# Antibody design against a phospholipase D-like domain-containing protein

Target, from Parachlamydia acanthamoebae: MIELIDDAKSSIKVAMNVWSYKDISRALVRAKQRGVDVQIITIQSNKLQEAIAILTSGGIPIKWSESHYKWMLVDDYTFVNGSPN

Starting Fv: VH: DVQLQESGPSLVKPSQTLSLTCSVTGDSVSVKAFSWIRKFPGNRLEYMGYVAGNGKTSYNPSLKSRISITRDTSKNQYYLDLNSVTTEDTATYYCANLGLQYWGQGTLVTVSA VL: DIVLTQSPATLSVTPGNSVSLSCRASQSIYTDLHWYQQKSHESPRLLIKAASYRDSGIPSRFSGSGSGTDFTLSINSVETEDFGMYFCQQLHDDLYTFGGGTKLEIK

In silico complex, binder last:
């Protein structure tokens, strides 16, 4: 998953409700830093506060949701569904 | 350790272009995104915009007609140009990373005839 | 634009006492709020991320709370090094905005 994020050229849209992997959040910040359009959809949870802090401190706004989806779409082509990281 | 330092003139005349440089050490403007922020007299802070590692920019809509943020990756610097300044543009100007975690020391620019 | 309103504008405190600073948002920003300290002649210093997460190296006497529209920065047992300006900043959208600040001063 991190390699896919690091290879992204134009956009990443992510819906996740498990952010225990700080490395995924850091990879998304790297993508934002290089100019990729990064959209995050996640839920409010105390378990996620560190990951949310990494994302927002990295300049990535959060679209908040009540839904517990797990998916990622990279550059409008590569779709990943339900993969644990 | 990331260090950011602003440089440029401390006085600019009305109607001219305000031009500032941010020198970056410990990080790369070709990989990371960097911001400009200003603080007016009276302690009001305003986010101005950023330039990303690929050169993409994002600007505060209130400044979009007057602002340009550019970079020189060979010097590891990025720049602010603010056109057609007035005395209302008098402020302390800061460079910072995108998420505003690391700030430069700031430079006061006075716009006065 | 998302407007952040900080209160009070000035807060006088004797060192050793505790204080709370308020920041209110014009719309829900969930937990997308940072707190900054700025002392005289210094640049802003990040204190609290995402409403409640202390930045590395920030003393535990600083804490943040709240979500939605109402946020609080608390300082337990204020020390003389703590006085200065405190700003909240929203990160809910790409157009970051700041509160007008609260000046914390020694009584």
């Amino acid at each position: 998953m991190i390699e896919l994020i690091d290879d992204a050229k134009s956009s990443i849209k992510v819906a996740m409700n498990v952010w225990s992997y700080k490395d995924i959040s850091r990879a998304l910040v790297r993508a934002k830093q290089r100019g990729v359009d990064v959209q995050i959809i996640t839920i409010q949870s105390n378990k996620l506060q560190e990951a949310i802090a990494i994302l927002t401190s990295g300049g990535i706004p959060i679209k908040w949701s009540e839904s517990h989806y797990k998916w990622m779409l990279v550059d409008d082509y590569t779709f990943v569904n339900g993969s644990p990281n | 350790d990331v260090q950011l330092q602003e440089s440029g003139p401390s006085l600019v005349k009305p109607s001219q272009t305000l031009s500032l440089t941010c020198s970056v050490t410990g990080d790369s403007v070709s990989v990371k995104a960097f911001s400009w922020i200003r603080k007016f007299p009276g302690n009001r802070l305003e986010y101005m915009g950023y330039v990303a590692g690929n050169g993409k920019t994002s600007y505060n809509p209130s400044l979009k007609s007057r602002i340009s943020i550019t970079r020189d990756t060979s010097k590891n610097q990025y720049y602010l140009d603010l056109n057609s300044v007035t005395t209302e543009d008098t402020a302390t100007y800061y460079c910072a990373n995108l998420g505003l975690q690391y700030w430069g020391q700031g430079t006061l620019v006075t716009v006065s005839a | 634009d998302i407007v952040l309103t900080q209160s009070p504008a000035t807060l006088s405190v004797t060192p050793g006492n505790s204080v709370s600073l308020s920041c209110r948002a014009s719309q829900s920003i969930y937990t997308d709020l940072h707190w900054y300290q700025q002392k005289s002649h210094e640049s802003p210093r990040l204190l609290i991320k995402a409403a409640s997460y202390r930045d590395s190296g920030i003393p535990s006497r600083f804490s943040g709370s709240g979500s939605g529209t109402d946020f609080t920065l608390s300082i337990n047992s204020v020390e003389t090094e703590d006085f200065g300006m405190y700003f909240c900043q929203q990160l809910h959208d790409d157009l970051y905005t700041f509160g007008g600040g609260t000046k914390l001063e020694i009584k």

The site spans two helical stretches of the target, K32–R34 and E50–G58, and the loops that follow them. Initially, VH grips target Q33 and R34, largely through backbone hydrogen bonds, while VL reaches the second helix and target W64. Binder residues are marked VH or VL and numbered sequentially along each chain. All structures and binding outcomes here are computed predictions, not measurements.

## 1. VH A33Y + VH N54Y

Predicted affinity after VH A33Y + VH N54Y stands far below that of the starting design. The original residues hydrogen-bond to target Q33 and R34, respectively. The variant has no reliable placement, perhaps because aromatic rings crowd this close backbone approach.

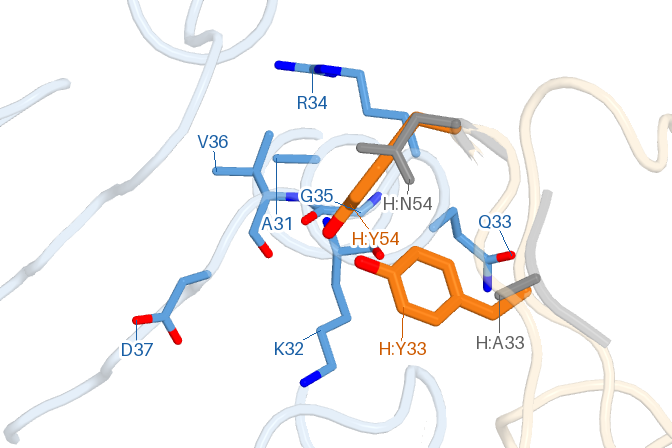
VH A33Y + VH N54Y overlaid on the earlier pose near target Q33 and R34, with old side chains gray, new ones orange and target residues blue. Here and below, any dashes link polar atoms that lie close in one sampled model; the text follows the consensus of the predictions, so the two can differ.

## 2. VL Y30F + VL D32S

The VL Y30F + VL D32S variant is expected to bind more tightly than the starting design. VL F30 keeps target Q44 and W64 and adds I52. VL S32 gives up the aspartate's hydrogen bond to target W64 and takes over packing on T56 from VL L91. Shedding a hydroxyl and a charge may suit this partly hydrophobic patch. Both substitutions carry forward.

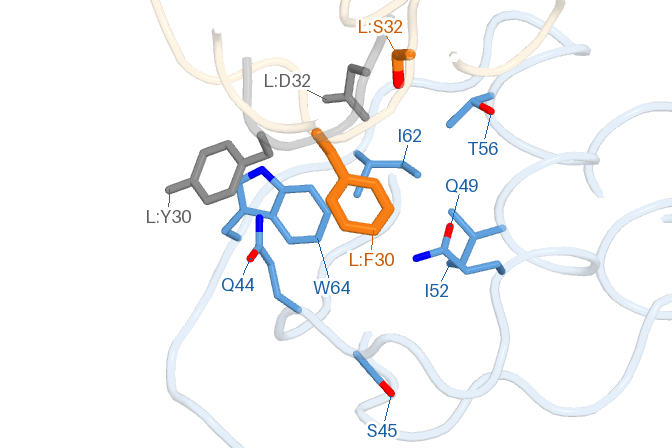
VL Y30F + VL D32S beside target I52, T56 and W64.

## 3. VH A33E + VH L98A

The VH A33E + VH L98A variant is predicted to show far weaker binding than the best design so far. VH A33 hydrogen-bonds to target Q33, and VH L98 rests against K32 and Q33. No dependable pose emerges. Adding charge at a snug position and trimming a hydrophobic support could each be responsible.

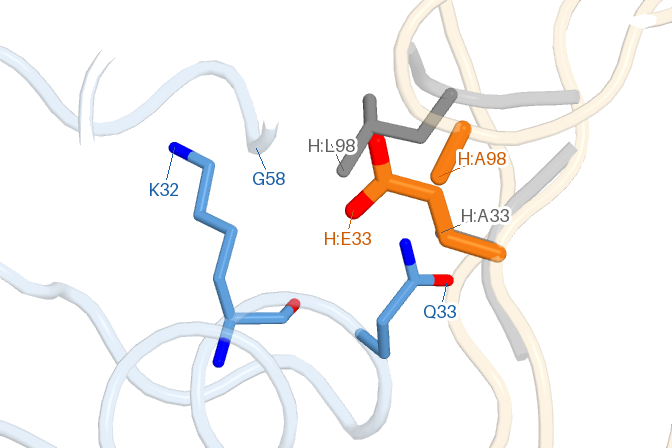
VH A33E + VH L98A overlaid on the earlier pose at target K32 and Q33.

## 4. VH L98G + VL D94Q

Modelled affinity after VH L98G + VL D94Q falls far below that of the best design so far. Glycine removes the side chain lying against target K32 and Q33, while glutamine removes the charge behind a salt bridge to K32. The variant's position is unresolved, so neither loss can be singled out.

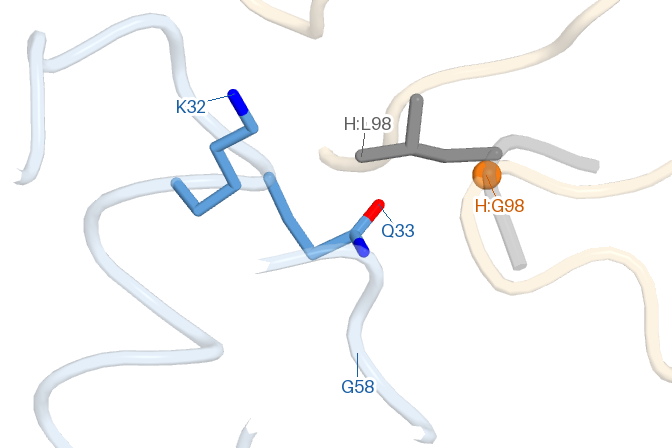
VH L98G near target K32, Q33 and G58.

## 5. VL H92Q + VL D94T

The VL H92Q + VL D94T variant is expected to bind more tightly than the best design so far. VL H92 grazed target P61, I62 and W64, whereas glutamine grazes only P61. VL T94 trades the salt bridge for faint contact with target K32 and P61.

The benefit may be indirect: VL H34 gains a hydrogen bond to target T56, VL F30 reaches S45, and VH N54 packs against G35. Both substitutions carry forward.

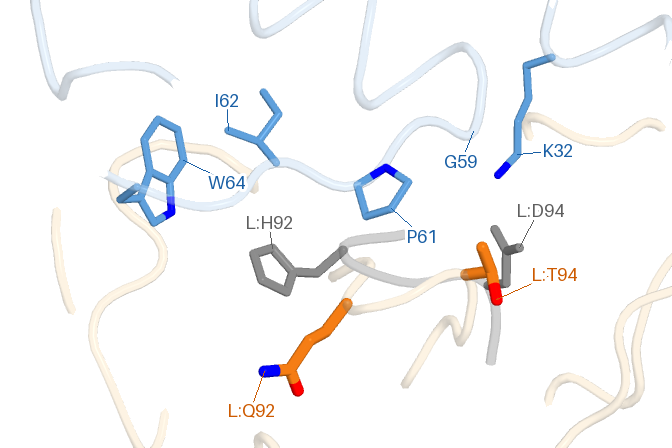
VL H92Q + VL D94T near target K32, P61 and W64.

## 6. VH K32Y + VH L98A

The VH K32Y + VH L98A variant is predicted to show weaker binding than the best design so far. Tyrosine sits against target Q33 as lysine did. Alanine, however, only brushes target Q33 and G59, where leucine packed on both and on K32. That lost hydrophobic coverage is the likelier cause.

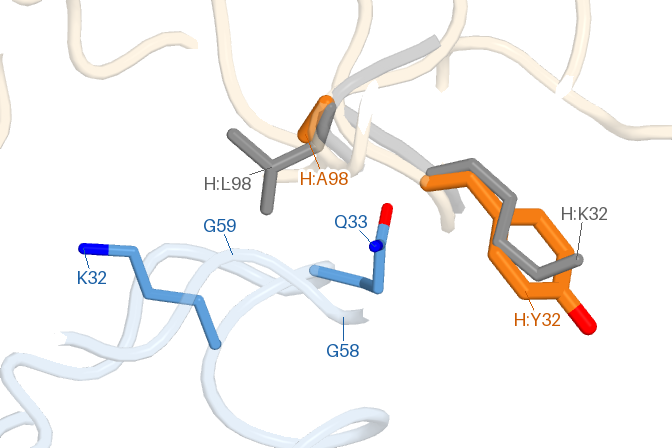
VH K32Y + VH L98A beside target K32, Q33 and G59.

## 7. VH K56H + VL Q92W

Predicted affinity after VH K56H + VL Q92W lies far below that of the best design so far. VH K56 only skims target G35 and D37, and VL Q92 skims P61. The variant finds no convincing pose, which the loss of such faint contacts does not explain.

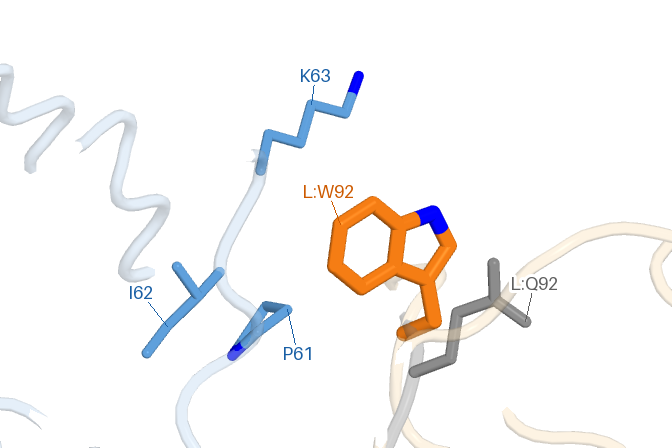
VL Q92W near target P61, I62 and K63.

## 8. VH A33R + VL S28N

The VH A33R + VL S28N variant is expected to bind far more weakly than the best design so far, and its placement is uncertain. VL S28 is peripheral, just reaching target Q44 and W64. Suspicion falls more on arginine, which may not fit where VH A33 presses against target Q33.

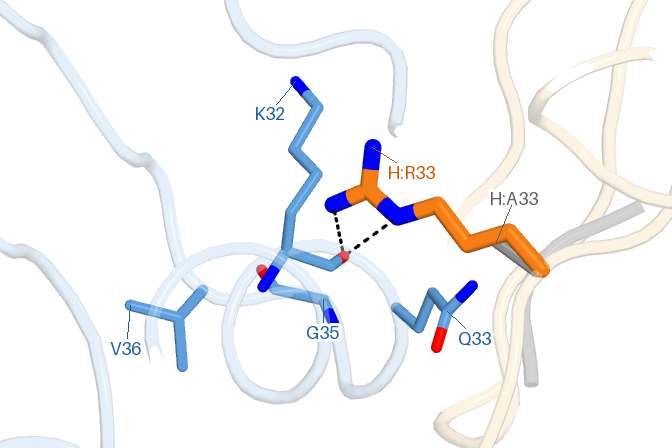
VH A33R near target K32, Q33 and G35.

## 9. VL F30Y + VL T31L

The VL F30Y + VL T31L variant is predicted to show binding on par with the best design so far. Tyrosine adds hydrogen bonds to target S45 and N46, and leucine firms up threonine's light contact with Q49 and I52. VL A50 and VL S52 gain hydrogen bonds to target Q49 as VL Y53 leaves it. The new bonds may merely replace bonds to water. Neither substitution is kept.

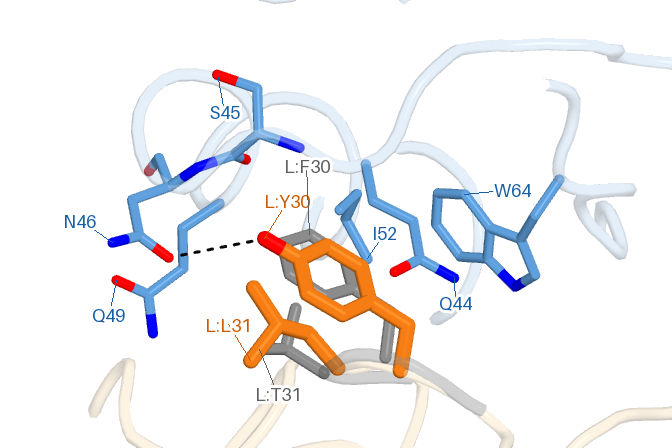
VL F30Y + VL T31L beside target S45, N46, Q49 and I52.

## 10. VH G53N + VH K56R

Computed affinity after VH G53N + VH K56R stands below that of the best design so far. Asparagine retains glycine's backbone bond to target Q33, bonds further to that backbone and packs on R34. Arginine turns a glancing contact into a hydrogen bond with the target G35 backbone. But VH N54 loses its backbone pairing with target R34 and its packing on R34 and G35, suggesting that larger neighbours displace it.

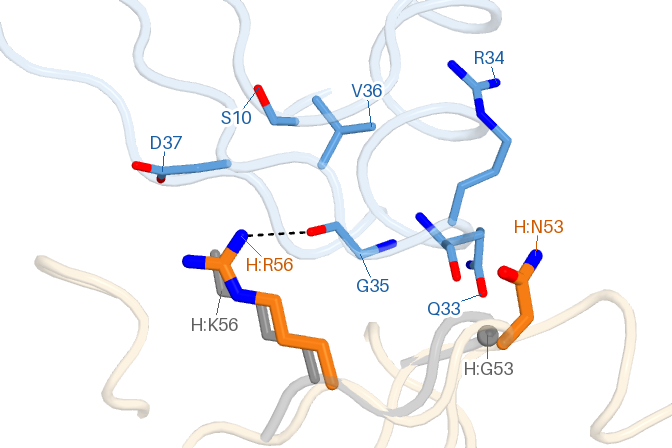
VH G53N + VH K56R along target Q33, R34 and G35.

## 11. VL I29Y + VL T31H

The VL I29Y + VL T31H variant is expected to bind about as tightly as the best design so far. Isoleucine brushed target W64, but tyrosine makes no lasting contact. Histidine grazes only target I52, where threonine also reached Q49. VL F30 loses target S45 and I52 at little apparent cost. Neither substitution is kept.

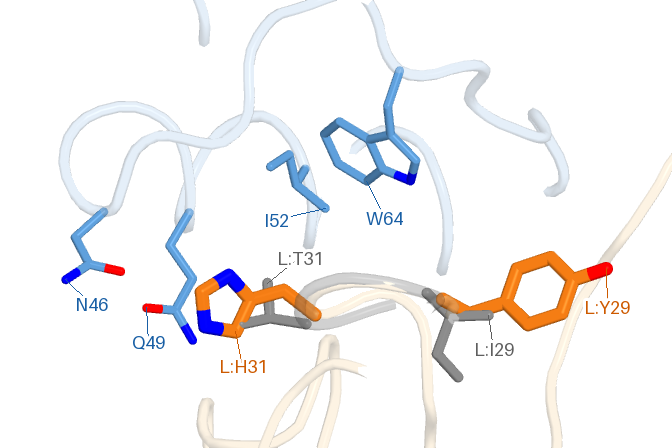
VL I29Y + VL T31H near target Q49, I52 and W64.

## 12. VH G99S + VL L91Y

The VH G99S + VL L91Y variant is predicted to show weaker binding than the best design so far. Serine hydrogen-bonds to the target S57 backbone, which glycine only approached, and tyrosine covers target G59–P61 as leucine did.

The pose shifts, bringing new VL contacts with target S57, K63 and W64. Meanwhile VH L98 loses target Q33 and G59, and VH N54 loses G35. Extra bulk at the centre may pry VH away.

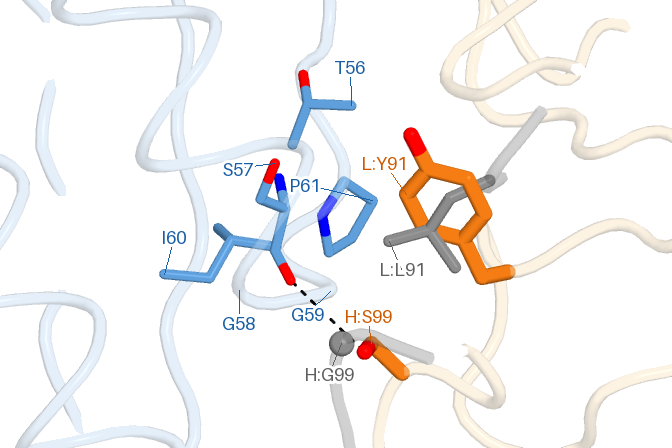
VH G99S + VL L91Y against target S57 and G59–P61.

## 13. VL I29W + VL A50L

Predicted affinity after VL I29W + VL A50L stands above that of the best design so far. Leucine extends alanine's contact with target A53 to I52 and T56, plausibly filling space along a hydrophobic helix face. Position 29 goes from brushing target W64 to pairing with its backbone, and VL T31 also bonds to W64, so tryptophan may act by reshaping CDR-L1.

Packing is lost between VH N54 and target G35, VH L98 and target Q33, and VL F30 and target Q44. Both substitutions carry forward.

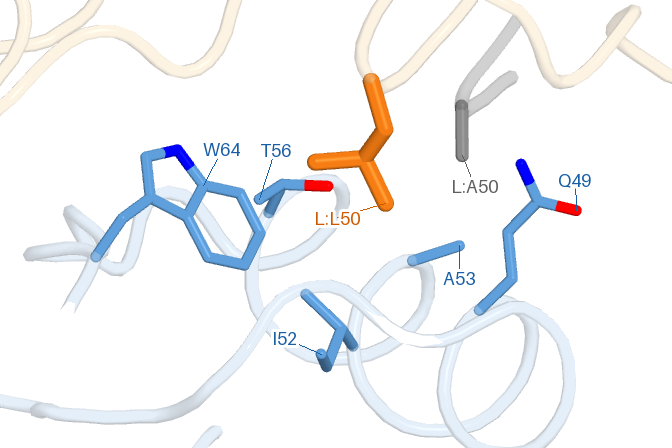
VL A50L against target I52, A53 and T56.

## 14. VL Y53L + VL L91I

The VL Y53L + VL L91I variant is expected to bind about as tightly as the best design so far. Position 53 switches from target A53 to L48. Isoleucine keeps target G59 and P61 but misses I60, while VL T94 gains packing and a hydrogen bond with target K32. These exchanges seem to cancel, and neither substitution is kept.

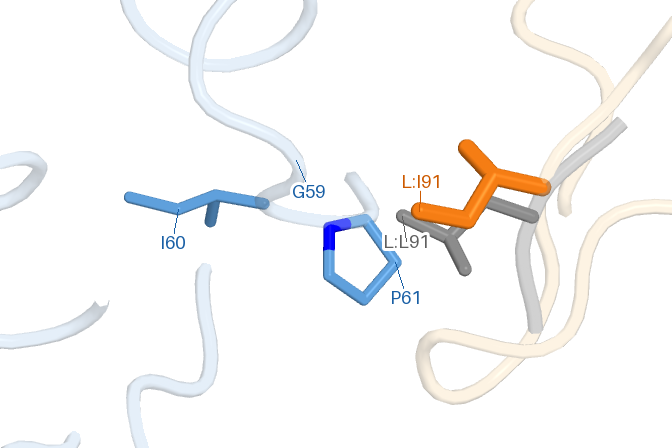
VL L91I beside target G59, I60 and P61.

## 15. VH K56R + VH L98A

The VH K56R + VH L98A variant is predicted to show far weaker binding than the best design so far. The lysine lies loosely by target G35 and D37, and the leucine packs on K32. No credible pose remains. Each substitution appeared in an earlier variant predicted to be weaker, so both may contribute.

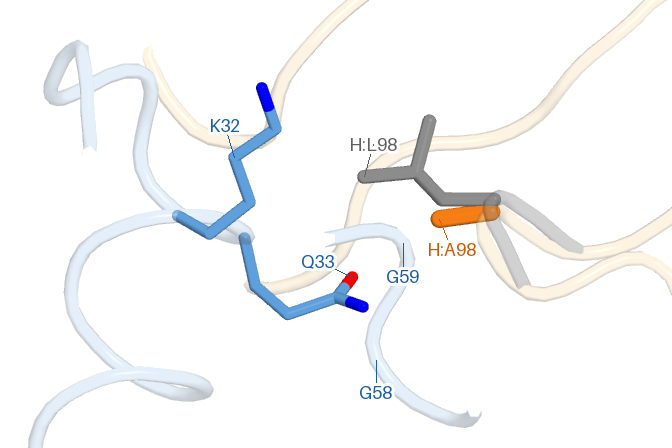
VH L98A overlaid on the earlier pose near target K32, Q33 and G59.

## 16. VH A52N + VL Y53H

Modelled affinity after VH A52N + VL Y53H sits far below that of the best design so far. Asparagine packs on target G35, where alanine lightly touched Q33–G35. Histidine leaves tyrosine's place on target A53 to hydrogen-bond with the K47 and L48 backbone. As in variant 10, VH N54 loses its backbone pairing with target R34, again suggesting a crowded CDR-H2.

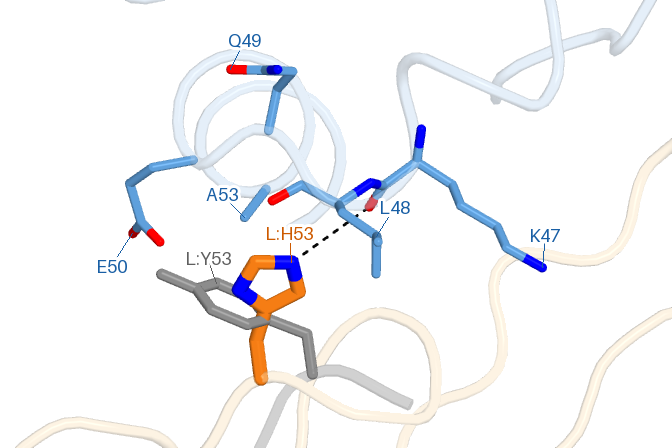
VL Y53H near target K47, L48 and A53.

## The best design

Variant 13 is the best overall: VH: DVQLQESGPSLVKPSQTLSLTCSVTGDSVSVKAFSWIRKFPGNRLEYMGYVAGNGKTSYNPSLKSRISITRDTSKNQYYLDLNSVTTEDTATYYCANLGLQYWGQGTLVTVSA VL: DIVLTQSPATLSVTPGNSVSLSCRASQSWFTSLHWYQQKSHESPRLLIKLASYRDSGIPSRFSGSGSGTDFTLSINSVETEDFGMYFCQQLQDTLYTFGGGTKLEIK

It carries VL I29W + Y30F + D32S + A50L + H92Q + D94T, with VH unchanged. Its predicted binding is far stronger than the starting design's, and its modelled interface is moderately confident.

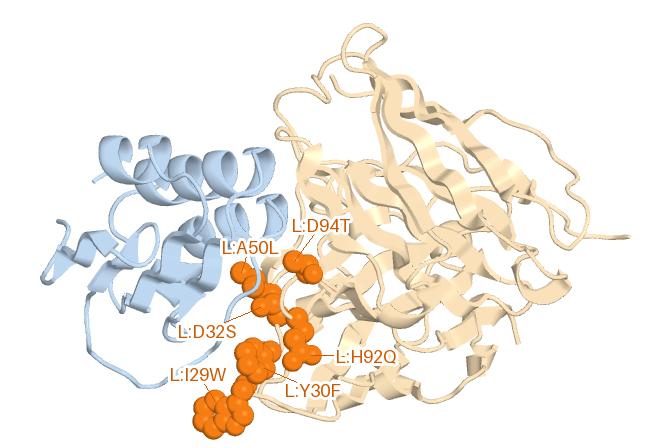
The final complex, with the target pale blue, the binder pale orange and side chains that differ from the start as orange spheres.

## What this target wants

Substitutions came in pairs, so preferences at single positions are inferences. At target Q33 and R34, the predictions favor a close backbone approach, with small residues at VH 33, 52 and 53 and asparagine at VH 54. Leucine at VH 98 covers target K32, and every variant that shortens it is predicted to bind more weakly.

On the VL side, the predictions favor leucine at 50 against target I52, A53 and T56, and leucine or isoleucine at 91 over G59 and P61. Tryptophan at VL 29 accompanies backbone bonding to target W64, with an aromatic ring at VL 30 alongside. Neutral polar residues suit VL 32, 92 and 94, and the starting salt bridge appears dispensable.

The predictions argue against crowding the VH backbone contacts, adding bulk at VH 99 and VL 91 together, and gaining side-chain hydrogen bonds at the expense of the pairing between VH N54 and target R34.